# Reshaping a minibinder against an aldolase-like target

Target, a class II aldolase/adducin N-terminal domain-containing protein from Actinomycetes: MRYEAERQLLVETIGDMARWGLIETTGGGLSVRADNGDIIVTATGSAFARWKVSPRDMTVISATGELRERTGGVAPVGALIHMAAYEMFPDCRAIVHAHNAYVLAFASLGMGVPSCVNQLDTLGEVPCLVADDTAVKGGVLSGESDRPPVELPDGIAQRPEIAAVDTYQLIPQLKEKLGPRAGELKRHGLACVLYRHGAFVFARGLTEAVENLARVEMSARTAVFQAILRGGLAGVEPNLLFPEAAASTKQFADA

Starting minibinder, 65 residues: SRFYPMFLDYLKDLKELDEELLEEAQEGLKNDGANAEKYKYDIRFYKATIREIEIPYKLFKKEVQ

Predicted starting complex, target first:
Amino acid sequence: MRYEAERQLLVETIGDMARWGLIETTGGGLSVRADNGDIIVTATGSAFARWKVSPRDMTVISATGELRERTGGVAPVGALIHMAAYEMFPDCRAIVHAHNAYVLAFASLGMGVPSCVNQLDTLGEVPCLVADDTAVKGGVLSGESDRPPVELPDGIAQRPEIAAVDTYQLIPQLKEKLGPRAGELKRHGLACVLYRHGAFVFARGLTEAVENLARVEMSARTAVFQAILRGGLAGVEPNLLFPEAAASTKQFADA
Amino acid sequence: SRFYPMFLDYLKDLKELDEELLEEAQEGLKNDGANAEKYKYDIRFYKATIREIEIPYKLFKKEVQ
Repeated sequence: MRYEAERQLLVETIGDMARWGLIETTGGGLSVRADNGDIIVTATGSAFARWKVSPRDMTVISATGELRERTGGVAPVGALIHMAAYEMFPDCRAIVHAHNAYVLAFASLGMGVPSCVNQLDTLGEVPCLVADDTAVKGGVLSGESDRPPVELPDGIAQRPEIAAVDTYQLIPQLKEKLGPRAGELKRHGLACVLYRHGAFVFARGLTEAVENLARVEMSARTAVFQAILRGGLAGVEPNLLFPEAAASTKQFADA
Repeated sequence: SRFYPMFLDYLKDLKELDEELLEEAQEGLKNDGANAEKYKYDIRFYKATIREIEIPYKLFKKEVQ
């Protein structure tokens, strides 16, 4: 089986993420780029196995978009963002996508994830990529579809038009908002969140990508609890060690 | 940009694969009654994935034309 080392790394990493609560059964996926430019990406059905996947549960895509392996799994339309990112970011060798709850608190509002912990500071801005209604014609927008839902067998997650429309709208935004920052892949990597969907992390290796996802989720979680504490601490003098941190927390609450 | 032609190639290959798997499941349903429930499941599944591929294919094709 080709790419045995890459497949093993993906299996081990996604299993660890599931055990750590960094990826859940609603979806997500991991990919690595091999030295020859081929992309090895986890198959769409991997979430149904609760991330207990085998090295065979992969899709292999060439650097030019050719499907190199026949898979028995669901077509991973979500791999389109991985393909685009590997082309935009020459130093990117791993991508992680997950539906993290605290990331979604921000992404569902069209907001990026603020840096509320120094562990995220080095990753830079984590923007939210959001559909631009003025850029889409014909009613094929995120959340807009005149197609009735298809009936799927039990246990198969529906991949609705939303995922396809997200890819179409988000490639230009990925290019615009993260493309100029491609050089950060040489230092710490890049991340973004997708409106109402989840997070993408781009890194030089799969371990770095997972660590950065954890940092993004931790900062998002902290921001949510800061907002709750700010509401609950009204009328109590805050005992904060750093005025800059207090100003950031107040700015977030006043927004 | 090379993204859209590359995406069309990928989506075409995926659709062809799912069409082959659909045909295999349809033949299985006719010829292997012991596994009928699996084939019925696969038939519905691949019909859905083929439809899911067609939407982005049309969108990206417009970008290269």

Let's begin with the site. The binder's first helix lay across a hydrophobic patch around target L80, M83 and A84, and along the loop carrying L67 and R70. Its second helix ran from target P153 toward Y168. All structures and binding outcomes here came from computation, with no experimental measurements behind them. Each variant was compared with the parent sequence, meaning the best design up to that point.

## 1. D18Y and R51V

Binder D18 only grazed target A75, while binder R51 rested on target V150. With D18Y and R51V, predicted affinity increased, and both were carried forward.

The tyrosine lay against target V74 and hydrogen-bonded to the A75 backbone, whereas the valine made little contact. That points toward the tyrosine, although neither substitution was tested alone.

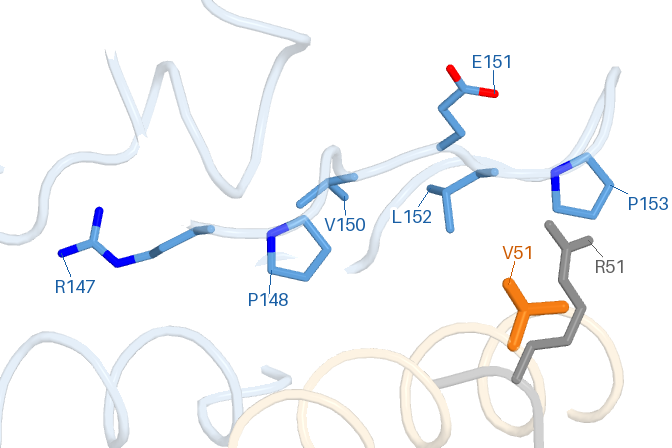
R51V near target V150, E151 and L152, with the old side chain gray, the new one orange and target residues blue. Here and below, any dashes link polar atoms that lie close in one sampled model; the text follows the consensus of the predictions, so the two can differ.

## 2. D13I and L17K

Binder D13 touched target L67 and hydrogen-bonded to its backbone, and binder L17 leaned on target L67 and R70. Together, D13I and L17K were predicted to diminish binding.

Neither new residue could be placed reliably. Isoleucine cannot supply that side-chain hydrogen bond, and lysine might repel target R70, but both explanations are conjecture.

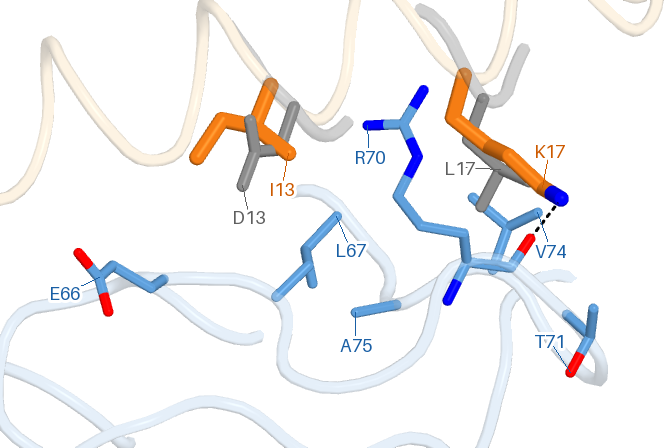
D13I and L17K beside target L67 and R70.

## 3. Y10G and Y18L

Binder Y10 nestled among target I61, A79, L80 and M83, hydrogen-bonding to the G65 and P76 backbones. Binder Y18 engaged target V74 and A75. Substituting glycine and leucine, respectively, brought a large predicted loss.

The variant's pose was uncertain. Glycine would presumably leave the hydrophobic pocket empty, though losing the other tyrosine may also have mattered.

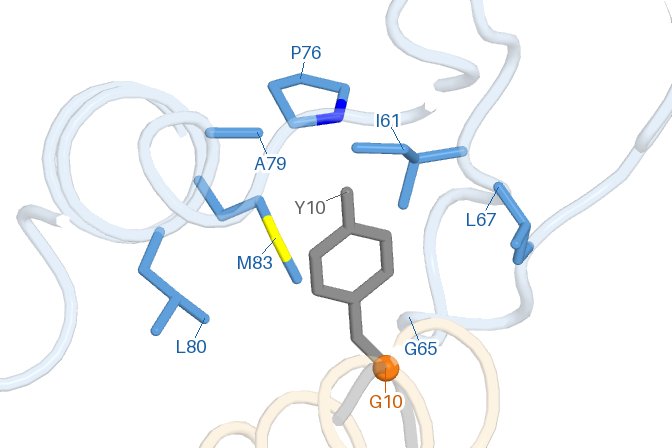
Y10G, laid onto the parent's pose, among target I61, P76, L80 and M83.

## 4. P56L

In the binder's second helix, P56 contacted target A164 and V165. Leucine here was predicted to boost binding greatly, and it entered the parent sequence.

The pose shifted, with the leucine meeting target A164, T167 and Y168, and binder L21 reaching target V74. This substitution came alone, so it earns the credit. Leucine probably helped both by offering more hydrophobic surface and by restoring the helical backbone hydrogen bond that proline cannot donate.

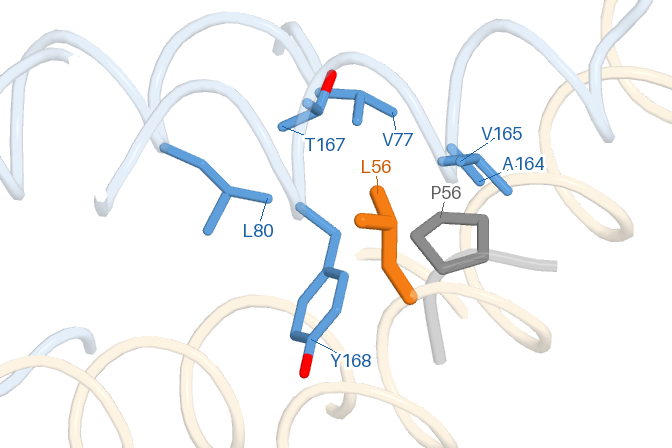
P56L beside target A164, V165, T167 and Y168.

## 5. F7Y and R44Y

Binder F7 sat against target L80, M83, A84 and I171. Binder R44 lay along target L152 and P153, forming a salt bridge with E151. When both became tyrosine, predicted affinity decreased.

Binder Y7 kept the same neighbors, but Y44 lacked the salt bridge, and Y10 lost its backbone bond to target G65. A hydroxyl in hydrophobic surroundings may have been costly, though the pair leaves the cause open.

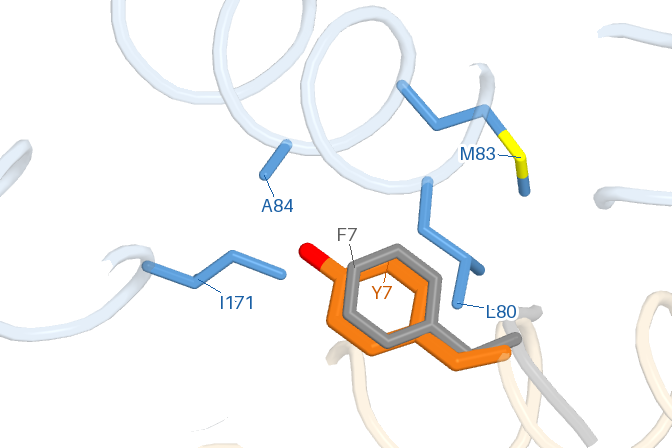
F7Y among target L80, M83, A84 and I171.

## 6. D9R and V51R

Binder D9 skimmed target T64 and G65, while binder V51 touched target R147 and P160. Arginine at both positions was predicted to stabilize the complex. Both were kept, returning position 51 to its starting residue.

Binder R9 hydrogen-bonded to the target T64 backbone and formed a salt bridge with E66. Binder R51 paired with target E161, despite sitting near the positive R147. Matching these acidic residues plausibly helped, but we cannot divide the credit.

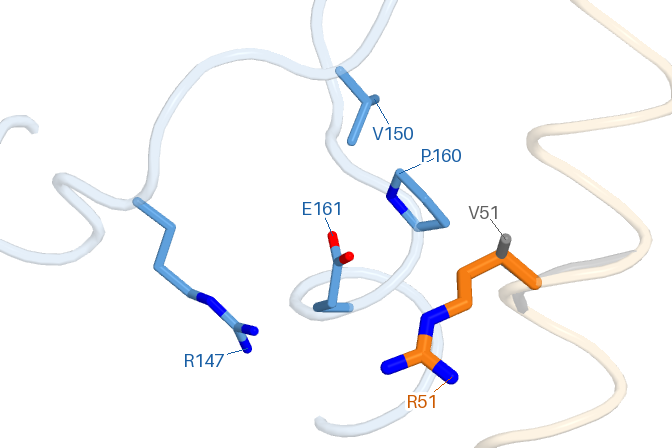
V51R near target R147, P160 and E161.

## 7. R9S and Y10M

Binder R9 held target T64 and E66, and binder Y10 filled the pocket beside target P76. Predicted affinity fell sharply with R9S and Y10M.

Methionine preserved much of the hydrophobic contact but lost the hydrogen bond to target P76. Serine gave up the links to target T64 and E66. Filling the pocket apparently could not make up for these polar interactions.

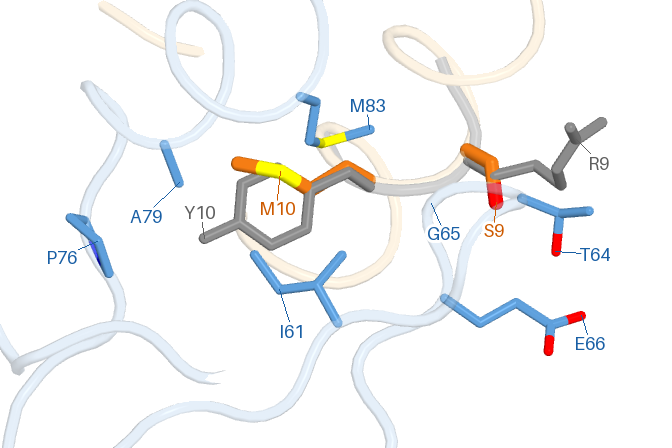
R9S and Y10M with target T64, E66, P76 and M83.

## 8. L17Y and T49I

Binder L17 rested against target L67 and R70, and binder T49 just reached target V77. The combination of L17Y and T49I was predicted to destabilize the complex.

The tyrosine added hydrogen bonds to the target T71 and G73 backbones, while the isoleucine stayed peripheral. However, binder L21 lost target V74, and binder E24 lost its salt bridge to target R70. Accommodating the ring may have disturbed its neighbors.

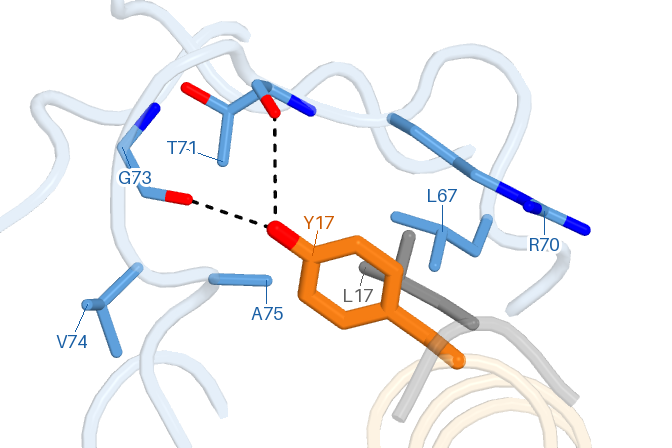
L17Y near target L67, R70, T71 and G73.

## 9. F7K and F45Y

Binder F7 covered the patch around target L80 and M83, while binder F45 met target T44 and P153. The result of F7K with F45Y was a predicted loss.

Both new side chains made only faint contact, and binder R9 lost its hydrogen bond to target T64. A charge beside the hydrophobic patch was a plausible liability, though F45Y may have contributed.

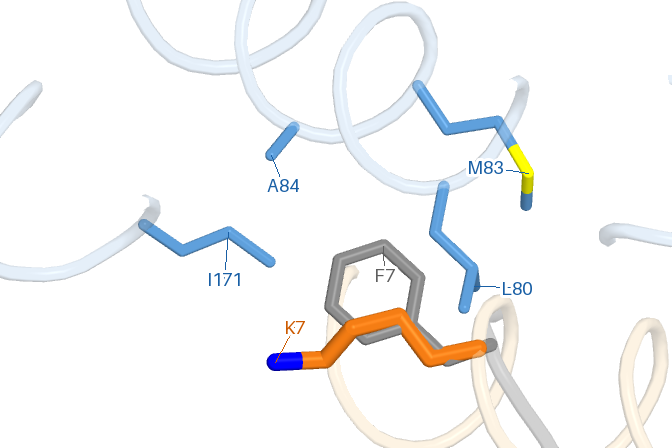
F7K facing target L80, M83, A84 and I171.

## 10. L17S

Binder L17, still against target L67 and R70, became serine. Predicted affinity was essentially unchanged, and the parent sequence stayed.

Serine scarcely reached either residue, suggesting that the leucine's contacts were dispensable. The earlier losses involving this position more likely reflected the residues introduced, there or at the accompanying sites.

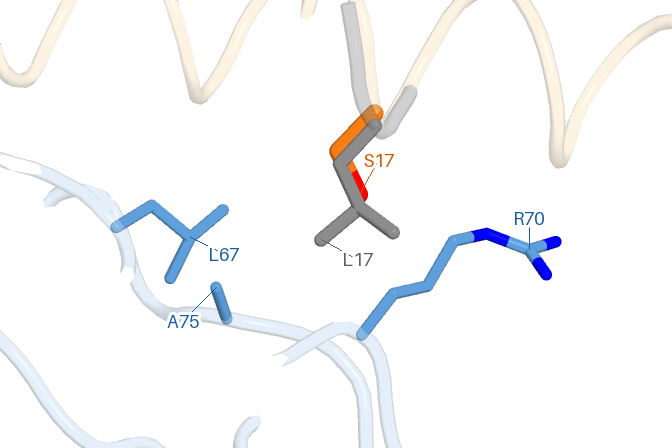
L17S beside target L67, R70 and A75.

## 11. P5Y and F7A

Binder P5 had no persistent target contact, whereas binder F7 touched target L80, M83, A84 and I171. P5Y with F7A produced a predicted gain, and both joined the parent sequence.

The tyrosine found no lasting partner and the alanine only brushed the patch, but binder F3 now reached target M83, and binder F60 reached target L80. Those phenylalanines may have compensated, and removing proline may have steadied the helix. Position 7 evidently did not require a ring in this setting.

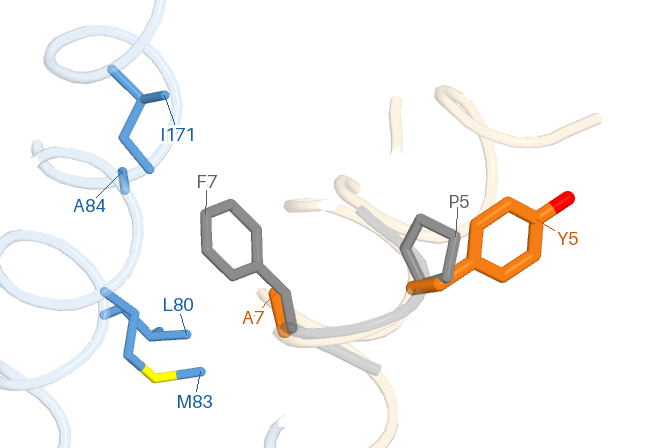
P5Y and F7A, with target L80, M83, A84 and I171.

## 12. L11I and R44L

Binder L11 touched target L80, and binder R44 engaged target E151 through P153. L11I with R44L left predicted binding about level, so neither was kept.

Isoleucine maintained the contact with target L80, while the new leucine made no consistent contact. The salt bridge to target E151 therefore seemed to contribute little.

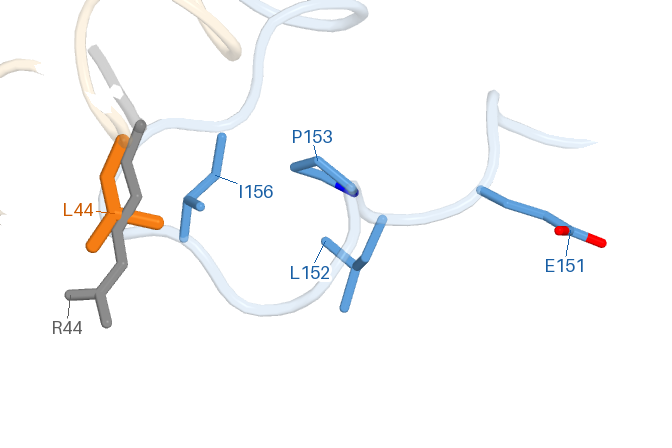
R44L near target E151, L152 and P153.

## 13. R44L and E52V

R44L, beside target E151 through P153, was next paired with E52V. Binder E52 had contacted target V77, P160, A163 and A164. There was no clear predicted gain or loss, and the parent sequence remained.

This time the leucine lay along the target loop, and the valine retained target P160 and A164. Neither binder charge appeared essential.

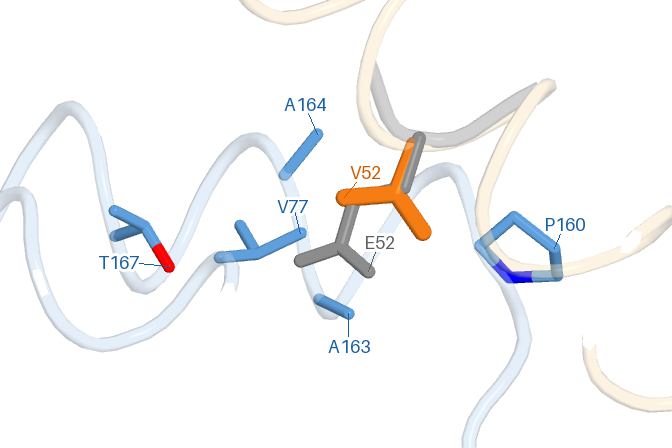
E52V among target V77, P160, A163 and A164.

## 14. E24K and Y46M

Binder E24 formed a salt bridge with target R70, and binder Y46 lightly touched target V74. With E24K and Y46M, predicted affinity held steady, and neither was adopted.

Neither replacement kept a stable contact. Perhaps the bridge was expendable because binder E20 could also pair with target R70.

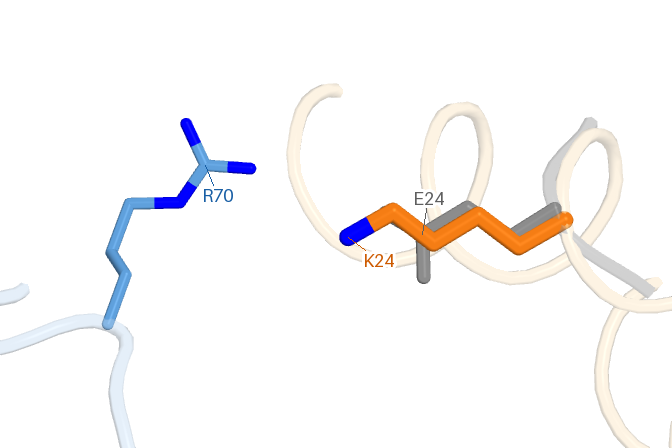
E24K with target R70.

## 15. A48I

Binder A48 sat at the fringe of target V150, L152 and P160. Enlarging it to isoleucine made no appreciable difference to predicted binding, so alanine stayed.

Isoleucine settled against those residues, but binder F45 lost target P153, and binder R51 lost its hold on target P148 and V150. The gains and losses may have canceled.

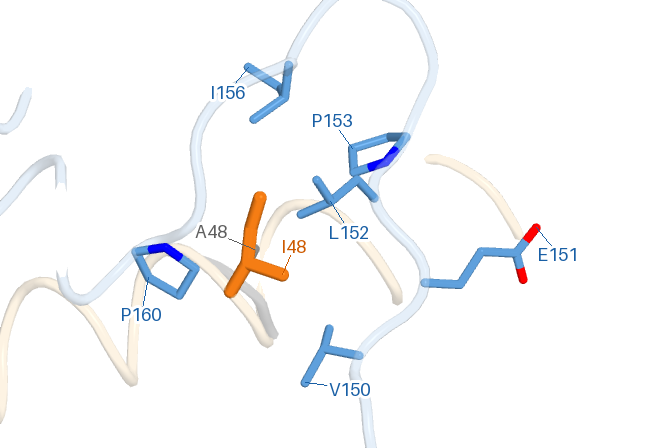
A48I beside target V150, L152 and P160.

## 16. F3M and Y10V

Binder F3 covered target L80, M83, A84 and I171, while binder Y10 occupied its pocket and bonded to target P76. F3M with Y10V was predicted to diminish binding severely.

Methionine retained only target A84 and I171. Valine kept the backbone bond to target G65 but lost P76, A79 and M83. Thinner coverage of the patch and the missing hydroxyl probably explain the decline.

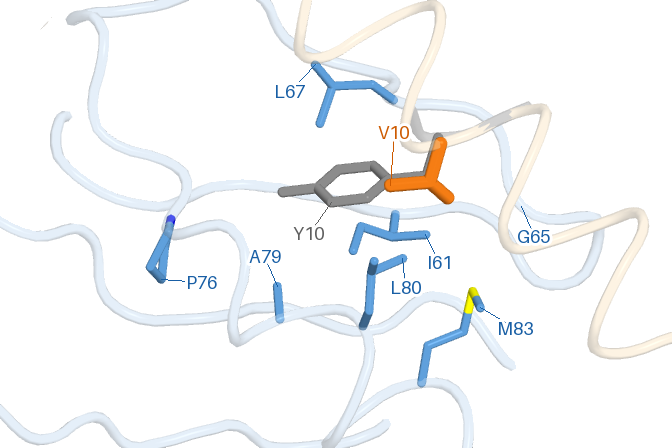
Y10V among target I61, G65, P76, L80 and M83.

## What this target wants from a binder

The best design was variant 11: SRFYYMALRYLKDLKELYEELLEEAQEGLKNDGANAEKYKYDIRFYKATIREIEILYKLFKKEVQ

It carried P5Y, F7A, D9R, D18Y and P56L, with a confidently modeled interface and a large predicted gain over the start.

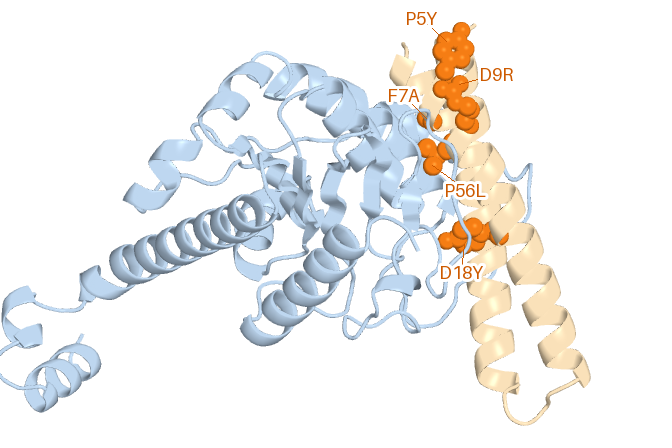
The final complex, with the target pale blue, the binder pale orange and side chains that differ from the start as orange spheres.

On the binder's first helix, the predictions favor tyrosine at position 10, filling the pocket by target L80 and M83 and bonding to the P76 backbone. Every replacement accompanied a large predicted loss, although always with a second substitution. They also favor, on evidence from paired changes, arginine at 9 for target T64 and E66, tyrosine at 18 for target V74 and A75, and phenylalanine at 3 over the hydrophobic patch.

On the second helix, the clearest predicted preference is for a helix-friendly hydrophobic residue at 56, with leucine against target A164 and T167. Binder positions 24, 44, 48 and 52 tolerated some change, as did 17 with serine, so a visible contact need not be an important one.

The predictions argue against proline at binder position 56 and smaller side chains at 10. More tentatively, they disfavor lysine or tyrosine at 7 and 17, and giving up the hydrogen bond from binder D13 to target L67.